Q: The target is a DnaT-like ssDNA-binding protein from Marispirochaeta aestuarii, perhaps only one domain of it. The binder is a 63-residue minibinder.
Target sequence: MTEGSEAASSAYPAETGKIFIVEDGSGVPGATSYLSILQADEYHGPRLNSVWINAQPAEKEKALIEASRYLEEEFGHKWVGFRRSCYQGLGWPRYGARNGLGERIEGIPRGVLRAAAEAALGILRGKNFPWAETARFIQPYIEKY
Starting binder: MTRREQLEQRLEELEDQLDDLVQAIYRLVRQGNDYSPEIRRIMREYDRKEREADRIEAELARL

In silico complex, binder last:
Amino acid sequence: MTEGSEAASSAYPAETGKIFIVEDGSGVPGATSYLSILQADEYHGPRLNSVWINAQPAEKEKALIEASRYLEEEFGHKWVGFRRSCYQGLGWPRYGARNGLGERIEGIPRGVLRAAAEAALGILRGKNFPWAETARFIQPYIEKY
Amino acid sequence: MTRREQLEQRLEELEDQLDDLVQAIYRLVRQGNDYSPEIRRIMREYDRKEREADRIEAELARL
């Protein structure tokens, strides 16, 4: 019970709404990021994206929050189907989404995770992000019919 | 019918039913009934059928 002092502080991350809270596919209340740092590291490491690899954890968290916010602002009103929980902080997971093979999606689509990882890298680089190109990862999950 | 064919047929039936449940939610949402008890009941039915479909998919993967 080394966490006794932390249990005494009720004002920690869940209450601020501005902090790093990862959606894991379960409909996490107040989630702010589609990816954990570990997930983003696993994406960028094999791709040798050194700007990401060398960034500090706080910079990574901020970039992931900002990336997830951009996805919600740009595409949140267009996601197919329905949120699985009224309290989840992000648009995914959803009812009624299928991938390009017609298979049901129960968590966060790979394309959404990839888009968030690439957007977060672009944010760290501080350059104009090729958003239109990255958005193609999410096209299957946008309501059009 | 082989076991594989039986499972594939049942899975197709479930996928159609799951689609129908999503359409029922769309109709209620269009009528302004977001998060009603009726929508919650449809979501529970969806989750139950989804679990059955997942079990069938797992069995098919082992065949």
């Amino acid at each position: 019970m080394t966490e006794g002092s932390e249990a005494a502080s009720s004002a920690y991350p869940a209450e601020t709404g501005k902090i790093f809270i990862v959606e894991d596919g379960s409909g996490v209340p107040g989630a702010t990021s589609y990816l954990s740092i570990l997930q983003a590291d696993e994406y960028h490491g094999p791709r040798l994206n050194s700007v990401w690899i060398n960034a500090q954890p706080a910079e990574k968290e901020k970039a992931l929050i900002e990336a997830s916010r951009y996805l919600e602002e740009e595409f949140g009103h267009k996601w197919v189907g329905f949120r699985r929980s009224c309290y989840q902080g992000l648009g995914w997971p959803r009812y009624g989404a299928r991938n390009g093979l017609g298979e049901r999606i129960e968590g966060i689509p790979r394309g959404v995770l990839r888009a968030a990882a690439e957007a977060a890298l672009g944010i760290l680089r501080g350059k104009n992000f090729p958003w239109a190109e990255t958005a193609r990862f999410i096209q299957p999950y946008i309501e059009k019919y | 019918m082989t076991r594989r064919e039986q499972l594939e047929q049942r899975l197709e039936e479930l996928e159609d039913q799951l689609d129908d449940l999503v359409q029922a939610i769309y109709r209620l949402v269009r009528q302004g009934n977001d998060y009603s008890p009726e929508i919650r009941r449809i979501m529970r039915e969806y989750d139950r059928k989804e679990r059955e479909a997942d079990r069938i998919e797992a069995e098919l993967a082992r065949l």
How does the starting design sit?

A: Every structure and every binding outcome discussed here is computed, not measured. In the model, two binder helices lie against target loops. On helix 1, Glu15 and Asp19 form salt bridges with the target's arginines (Arg98 for both, Arg104 for Glu15), and Leu18 packs on Arg104. Further along, Val22 touches the target's Gly96, Ile25 and Val29 pack on its Phe82, and Tyr26 hydrogen-bonds to the Gly81 backbone and to Glu143. Tyr35, in the loop, rests on the target's Cys86. On helix 2, Met43 and Tyr46 cover the target's Tyr95, while Asp47, Glu50, Asp54 and Glu57 pair with Arg84 or Arg104. Glu50 and Asp54 also sit close to the target's Glu106, a like charge.

Q: Do the substitutions Ile25 to Met and Asp54 to Asn hurt the binder's binding?

A: No, they are predicted to help, and this candidate becomes the template. On helix 1, Met25 keeps the contact with the target's Phe82 and adds Tyr95. On helix 2, Asn54 gives up a salt bridge with Arg104 but hydrogen-bonds to Glu106. Removing a negative charge beside Glu106 is a plausible reason, though the two changes aren't separated.

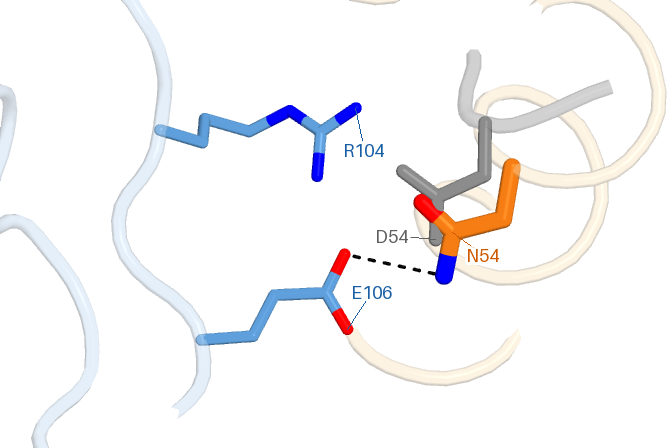
Asp54 to Asn in close-up, old side chain gray and new one orange, with the target's Arg104 and Glu106 in blue. Only one of the repeated predictions is pictured each time, with dashes for its possible hydrogen bonds; the text follows the consensus of the predictions, so the two can differ.

Q: What's the binding outcome of Glu15 to Lys, Leu18 to Ile, Tyr46 to Arg and Ala53 to Gly?

A: A large predicted reduction, so the template stays. The model can't place this candidate reliably, and its new contacts are unknown. In the template, Glu15 pairs with the target's Arg98 and Arg104, Leu18 packs on Arg104, Tyr46 covers Tyr95, and Ala53 only grazes Arg104. Lys15 probably repels those arginines, but the share of each substitution is unresolved.

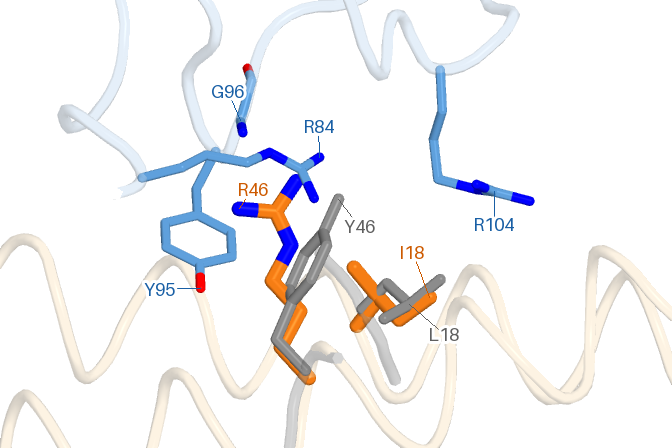
Tyr46 to Arg and Leu18 to Ile, laid onto the template's pose, near the target's Arg84, Tyr95, Gly96 and Arg104.

Q: Tell me whether Val22 to Leu with Tyr46 to Trp affects how the binder binds the target.

A: It seems to: predicted binding weakens, and the template is kept. Yet the contacts look richer. Leu22 on helix 1 holds the target's Gly96 and adds Phe82, Trp46 on helix 2 holds Tyr95 and adds Gly96, and Asn54 gains a hydrogen bond to Arg104. The contacts don't explain the loss. More contact isn't always better.

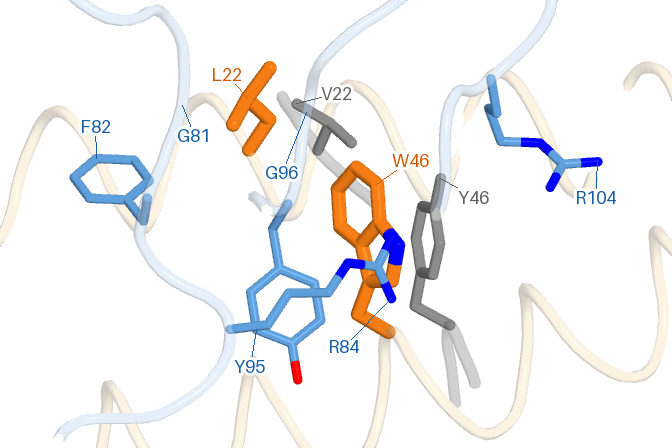
Tyr46 to Trp and Val22 to Leu, with the target's Gly81, Phe82, Arg84, Tyr95, Gly96 and Arg104.

Q: How would Leu18 to Val, Glu45 to Ala and Glu57 to Met change the interaction with the target?

A: They would weaken it greatly, by prediction, and the template stands. The whole pose shifts. Val18 loses its packing on the target's Arg104 and just reaches Tyr95, while Met57, near the end of helix 2, has no charge to pair with Arg104. That lost salt bridge is a likely contributor. Residue 45 has no lasting target contact before or after.

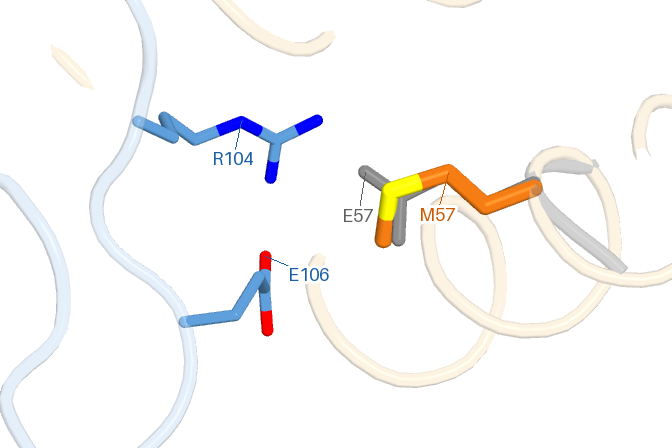
Glu57 to Met, with the old binder laid onto the new pose, near the target's Arg104 and Glu106.

Q: Is binding to the target diminished in the variant with Leu18 to Val, Asp19 to Phe, Tyr46 to Gln and Glu50 to Asp?

A: Yes, strongly diminished in the prediction, so the template is unchanged. No dependable placement emerges. At stake are Leu18's packing on the target's Arg104, Asp19's salt bridge with Arg98, Tyr46's cover over Tyr95, and Glu50's salt bridges with Arg84 and Arg104. Phe19 can't replace a charge that pairs with arginine, which may be part of the problem.

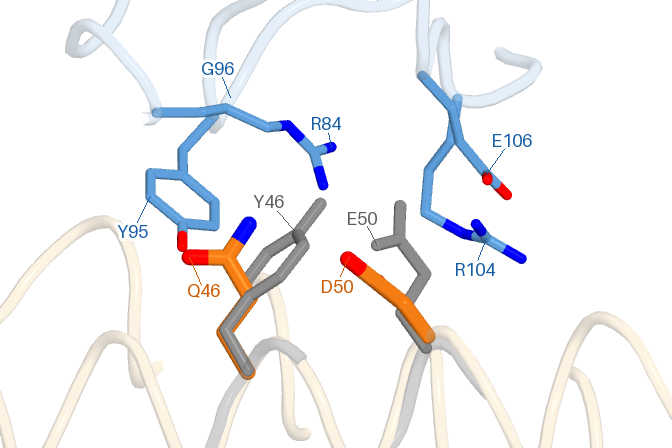
Glu50 to Asp and Tyr46 to Gln, laid onto the template's pose, near the target's Arg84, Tyr95, Gly96, Arg104 and Glu106.

Q: Do Leu18 to Met, Val29 to Glu and Met43 to Gln hurt the binder's binding?

A: Yes, the model expects weaker binding, and the template remains. All three positions keep their partners: Met18 on the target's Arg104, Glu29 on Phe82 and Gln43 on Tyr95. What changes is character. Glu29 sets a charge against an aromatic ring where Val29 was nonpolar, a plausible cost, but the trio can't be untangled.

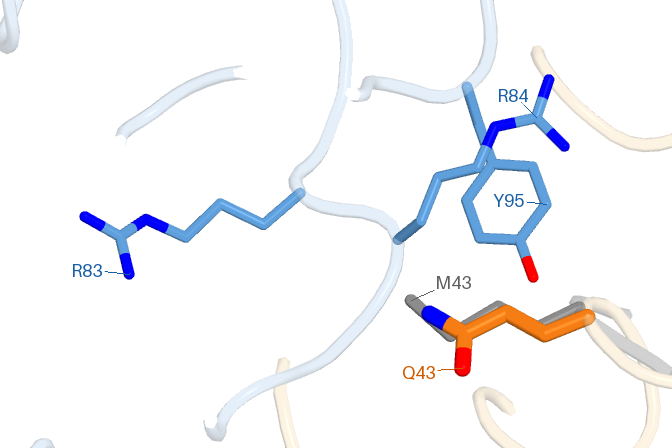
Met43 to Gln, with the target's Arg83, Arg84 and Tyr95.

Q: What's the binding outcome of Met25 to Tyr, Val29 to Leu and Glu50 to Trp?

A: A large reduction is predicted, and the template holds. The candidate has no trustworthy pose. In the template, Met25 packs on the target's Phe82 and Tyr95, Val29 packs on Phe82, and Glu50 pairs with Arg84 and Arg104. Trp50 is uncharged, so those salt bridges can't form, which probably matters; the two bulkier helix 1 residues may matter as well.

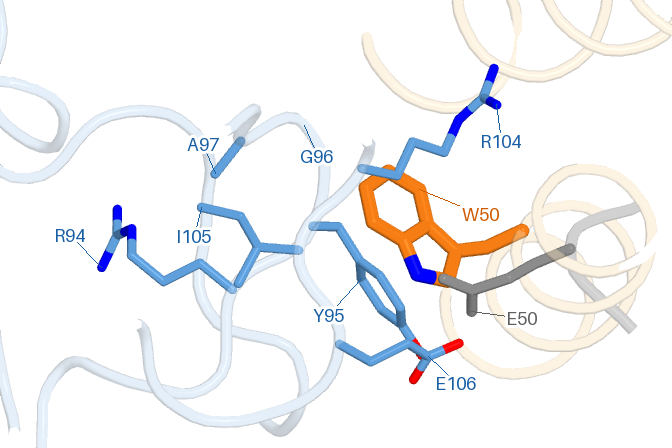
Glu50 to Trp, with the target's Arg94, Tyr95, Gly96, Ala97, Arg104, Ile105 and Glu106.

Q: Tell me whether Met25 to Arg with Met43 to Ile affects how the binder binds the target.

A: It seems to: predicted binding weakens greatly, and the template is kept. Arg25 still lies on the target's Phe82 but loses Tyr95, while Ile43 keeps Tyr95. Nearby, Val29 comes away from Phe82 and Glu50 no longer packs on Glu106. A charged side chain is likely a poor stand-in for Met25 between two aromatic residues.

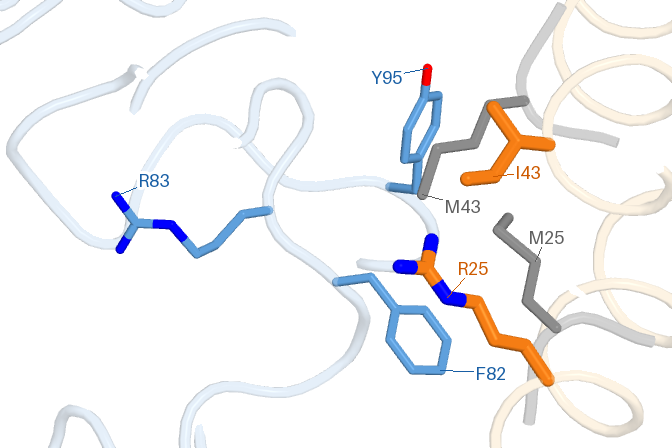
Met25 to Arg and Met43 to Ile, with the target's Phe82, Arg83 and Tyr95.

Q: How would Arg10 to Glu, Leu11 to His, Tyr35 to His and Asn54 to His change the interaction with the target?

A: They would strengthen it, by prediction, and this candidate becomes the template. His54 keeps the hydrogen bond to the target's Glu106 and now packs on it too, a likely benefit. On helix 1, Glu10 touches nothing and His11 only grazes Arg104. Residue 35, in the loop, has no steady contact before or after. The four aren't tested apart.

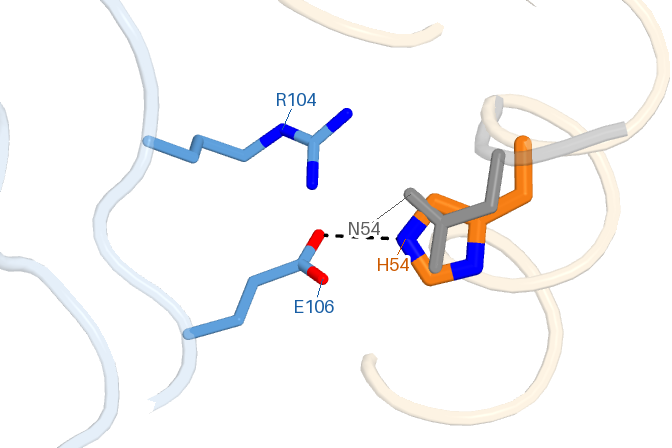
Asn54 to His, with the target's Arg104 and Glu106.

Q: Is binding to the target diminished in the variant with Glu15 to Met, Val22 to Phe, Tyr26 to Phe and Asp47 to Tyr?

A: Yes, and by a wide margin in the prediction, so the template stays. The model gives no reliable pose. Three polar anchors are altered: Glu15's salt bridges with the target's Arg98 and Arg104, Tyr26's hydrogen bonds to the Gly81 backbone and Glu143, and Asp47's salt bridge with Arg84 and hydrogen bond to Tyr95. Val22, beside Gly96, also becomes much larger. Losing charge opposite arginines is a probable factor.

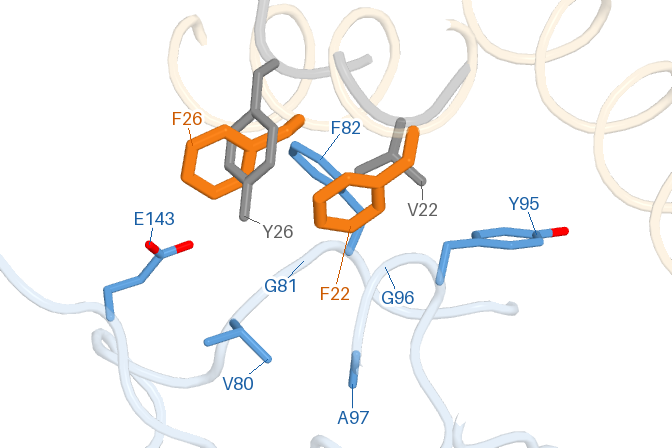
Tyr26 to Phe and Val22 to Phe, laid onto the template's pose, near the target's Val80, Gly81, Phe82, Tyr95, Gly96, Ala97 and Glu143.

Q: Do Met25 to Ala and Val29 to Met hurt the binder's binding?

A: Yes, binding is predicted to be worse, and the template stands. Ala25 still meets the target's Phe82 but not Tyr95, probably because it is too short. Met29 stays on Phe82, and Met43 joins it there. Against that, Tyr26 no longer packs on Phe82 and Asp47 loses its salt bridge with Arg84.

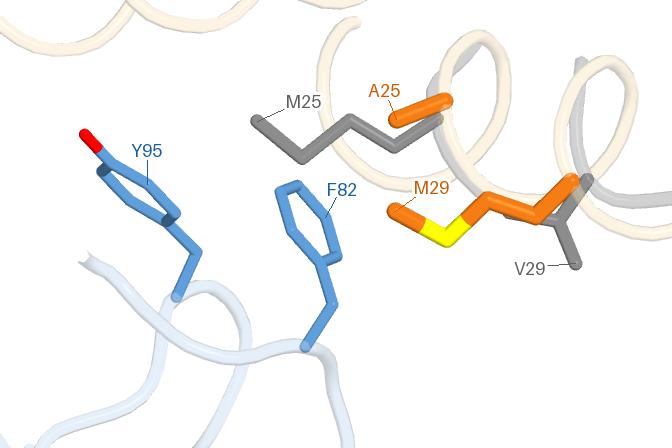
Met25 to Ala and Val29 to Met, with the target's Phe82 and Tyr95.

Q: What's the binding outcome of Glu10 to Arg, His11 to Leu, Leu14 to Val and Glu38 to Ala?

A: No meaningful shift is predicted, and the template is retained. Residues 10 and 14 on helix 1 and 38 on helix 2 have no steady target contact in either version, and His11 gives up only a marginal touch on the target's Arg104. With so little at the interface altered, a flat result is unsurprising.

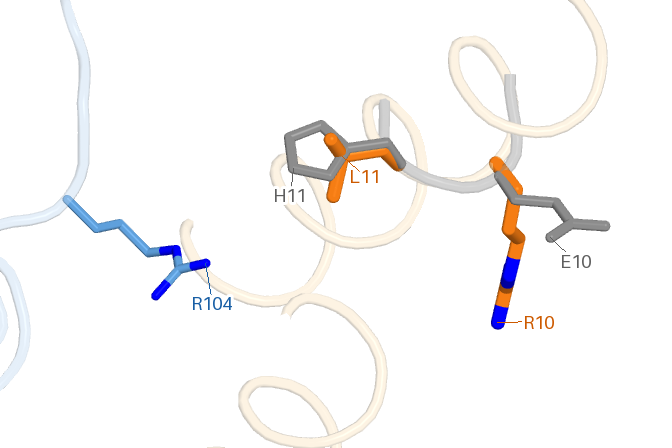
His11 to Leu and Glu10 to Arg, with the target's Arg104.

Q: Tell me whether Leu18 to Gly, Glu50 to Asp, Ala53 to Val and Glu57 to Gln affect how the binder binds the target.

A: They seem to: binding weakens greatly in the prediction, and the template remains. The pose is too uncertain to read. The template relies on Leu18 packing on the target's Arg104, and on Glu50 and Glu57 forming salt bridges with it; Ala53 is only marginal there. Gly18 has no side chain to pack and Gln57 no charge to pair, both plausible causes.

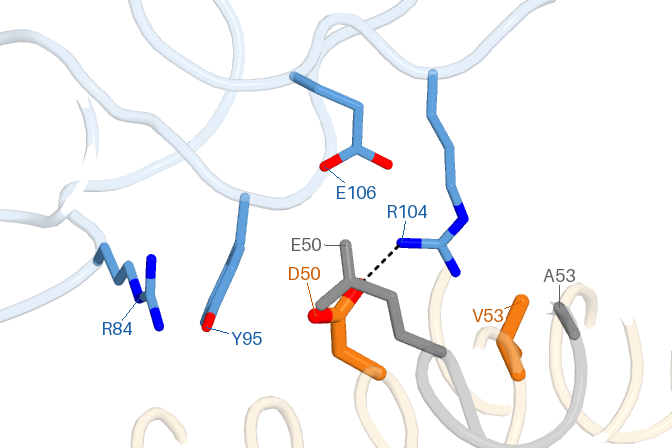
Glu50 to Asp and Ala53 to Val, with the target's Arg84, Tyr95, Arg104 and Glu106.

Q: How would Val29 to Ala, Glu38 to Ala and His54 to Asn change the interaction with the target?

A: They would strengthen it, according to the model, and this candidate becomes the template. Asn54 hydrogen-bonds to both Arg104 and Glu106 of the target, where His54 bonded only to Glu106. Ala29 still touches Phe82, and Ile39 on helix 2 now packs there too, perhaps because the smaller Ala29 leaves room. Residue 38 stays out of contact. Credit remains shared.

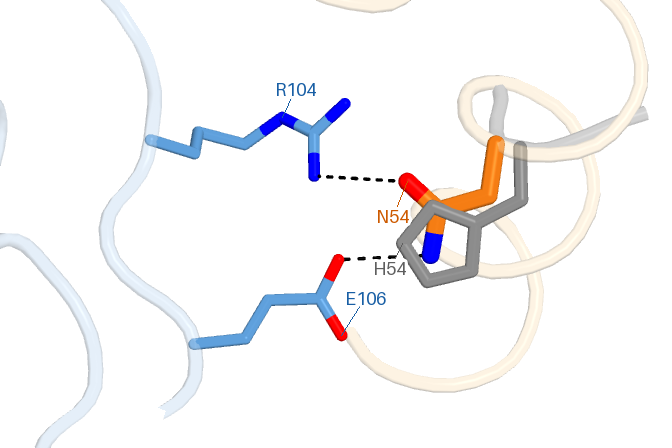
His54 to Asn, with the target's Arg104 and Glu106.

Q: Is binding to the target diminished in the variant with Glu15 to Ile, Asn54 to Pro and Glu57 to Asp?

A: Yes, severely, by prediction, and the template is kept. The model finds no settled arrangement. Ile15 can't form Glu15's salt bridges with the target's Arg98 and Arg104, and Pro54 can't supply Asn54's side-chain hydrogen bonds. Proline also tends to disrupt a helix, a likely problem within helix 2. Asp57 keeps the charge that faces Arg104 but is shorter.

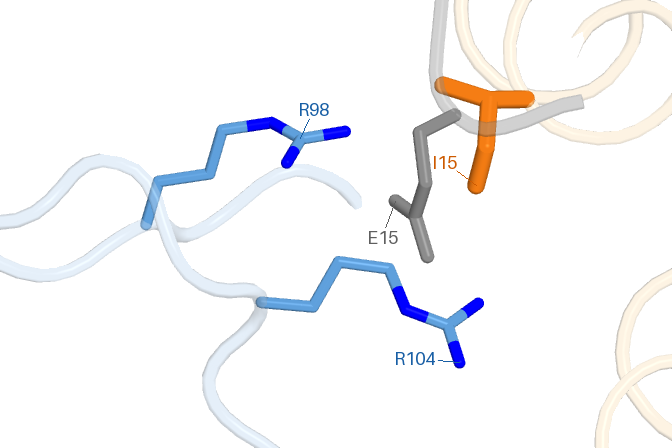
Glu15 to Ile, with the target's Arg98 and Arg104.

Q: Do Glu10 to Arg, Met25 to Ile, Ala29 to Val and Asn54 to Asp hurt the binder's binding?

A: Yes, the predicted loss is large, and the template stays. Ile25 keeps the target's Phe82 but drops Tyr95. Val29 stays on Phe82, while Ile39 loses it. Asp54 regains a salt bridge with Arg104 but again puts a negative charge near Glu106, a likely penalty. Residue 10 makes no steady contact either way.

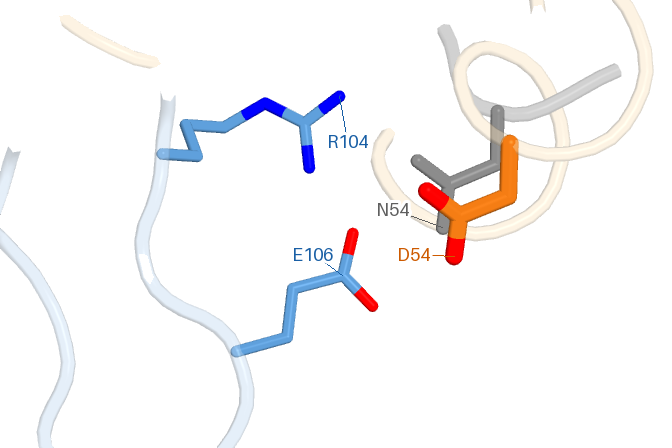
Asn54 to Asp, with the target's Arg104 and Glu106.

Q: What's the binding outcome of Glu15 to Met, Ala29 to Phe and Tyr46 to Leu?

A: A large reduction in predicted binding, leaving the template in place. Again the new contacts can't be read with confidence. Met15 lacks the charge that pairs with the target's Arg98 and Arg104, a probable cause. Phe29 is far bulkier than the Ala29 that sits on Phe82, and Leu46 replaces the aromatic ring over Tyr95.

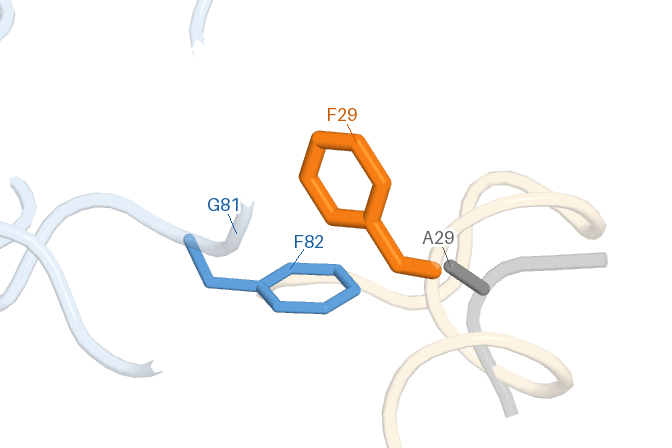
Ala29 to Phe, laid onto the template's pose, near the target's Gly81 and Phe82.

Q: Tell me whether Glu15 to Asp, Asp19 to Glu, Glu50 to Lys and Glu57 to Asp affect how the binder binds the target.

A: They seem to: binding is predicted to weaken greatly, and the template holds. The model doesn't commit to a pose. Three substitutions keep the negative charge facing the target's Arg98 or Arg104 and alter only its reach. Lys50 reverses the charge opposite Arg84 and Arg104, so repulsion there is the likeliest single problem.

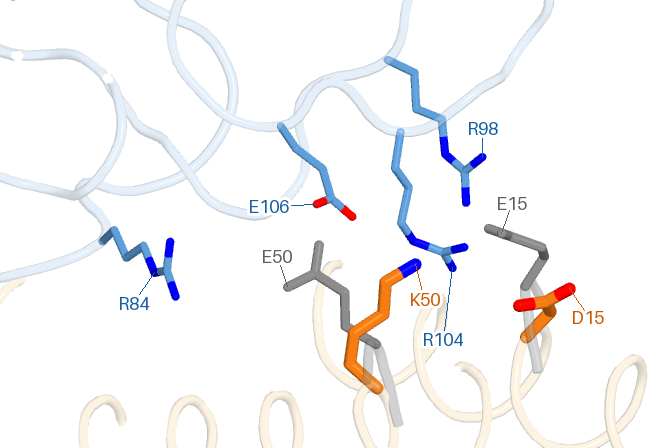
Glu50 to Lys and Glu15 to Asp, with the target's Arg84, Arg98, Arg104 and Glu106.

Q: How would Leu18 to Gln with Tyr26 to Phe change the interaction with the target?

A: They would weaken it greatly, by prediction, so the template is unchanged. Phe26 still packs on the target's Gly81 and Phe82, but without the hydroxyl it loses the hydrogen bonds to the Gly81 backbone and Glu143, a likely cost. Gln18 has only slight contact with Arg104, and Glu15 and Glu50 lose packing. His35's new contacts with Cys86, including a hydrogen bond to its backbone, don't compensate.

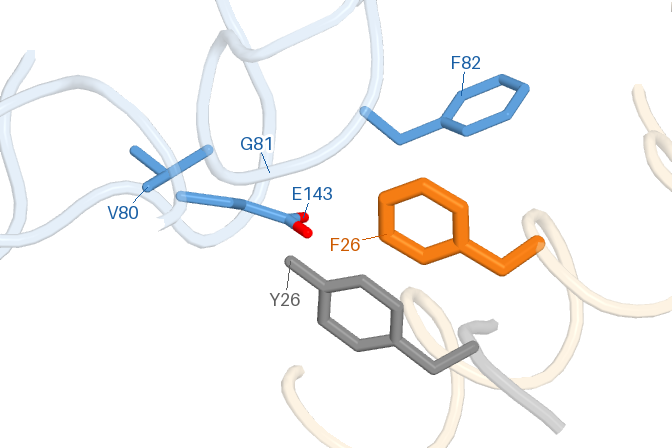
Tyr26 to Phe, with the target's Val80, Gly81, Phe82 and Glu143.

Q: Which design is best overall?

A: The template from Val29 to Ala, Glu38 to Ala and His54 to Asn is the best of all, with predicted binding far better than the start.
Final binder: MTRREQLEQEHEELEDQLDDLVQAMYRLARQGNDHSPAIRRIMREYDRKEREANRIEAELARL

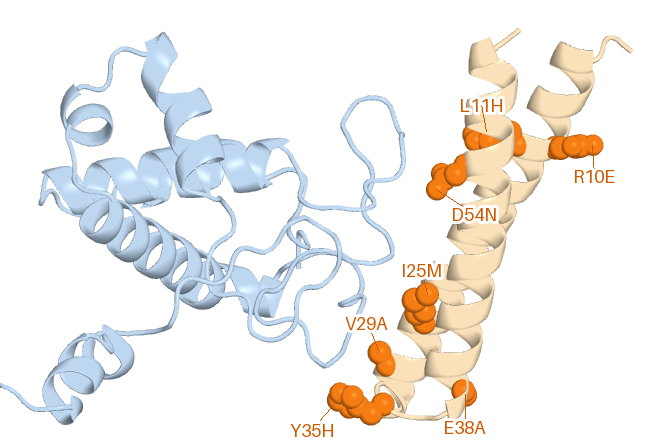
The whole final complex, target pale blue and binder pale orange, with side chains that differ from the start as orange spheres.

Q: What does this target want from a binder?

A: The predictions favor acidic side chains facing the target's arginines: Glu15 and Asp19 near Arg98, Asp47 near Arg84, and Glu50 and Glu57 near Arg104. Every candidate that changes one of these does worse, even when the charge is kept, though always alongside other substitutions. Neutral or basic replacements there are best avoided.

Position 54, close to the target's Glu106, favors a neutral polar residue. Asn and His both appear in improved candidates, whereas Asp returns in a much weaker one.

Around the target's Phe82 and Tyr95, the predictions favor Met25, a small Ala29, Met43 and Tyr46. Charge at 25 or 29 looks unwise, and extra bulk at 29 brings no gain in any combination tried. Tyr26 seems worth keeping for its hydroxyl as well as its ring, and Leu18 for its packing on Arg104; each replacement tried at either position comes in a weaker candidate.

Positions 10, 14 and 38 make no steady contact and appear more tolerant. Since most substitutions are tested in groups, these remain leanings rather than proven rules.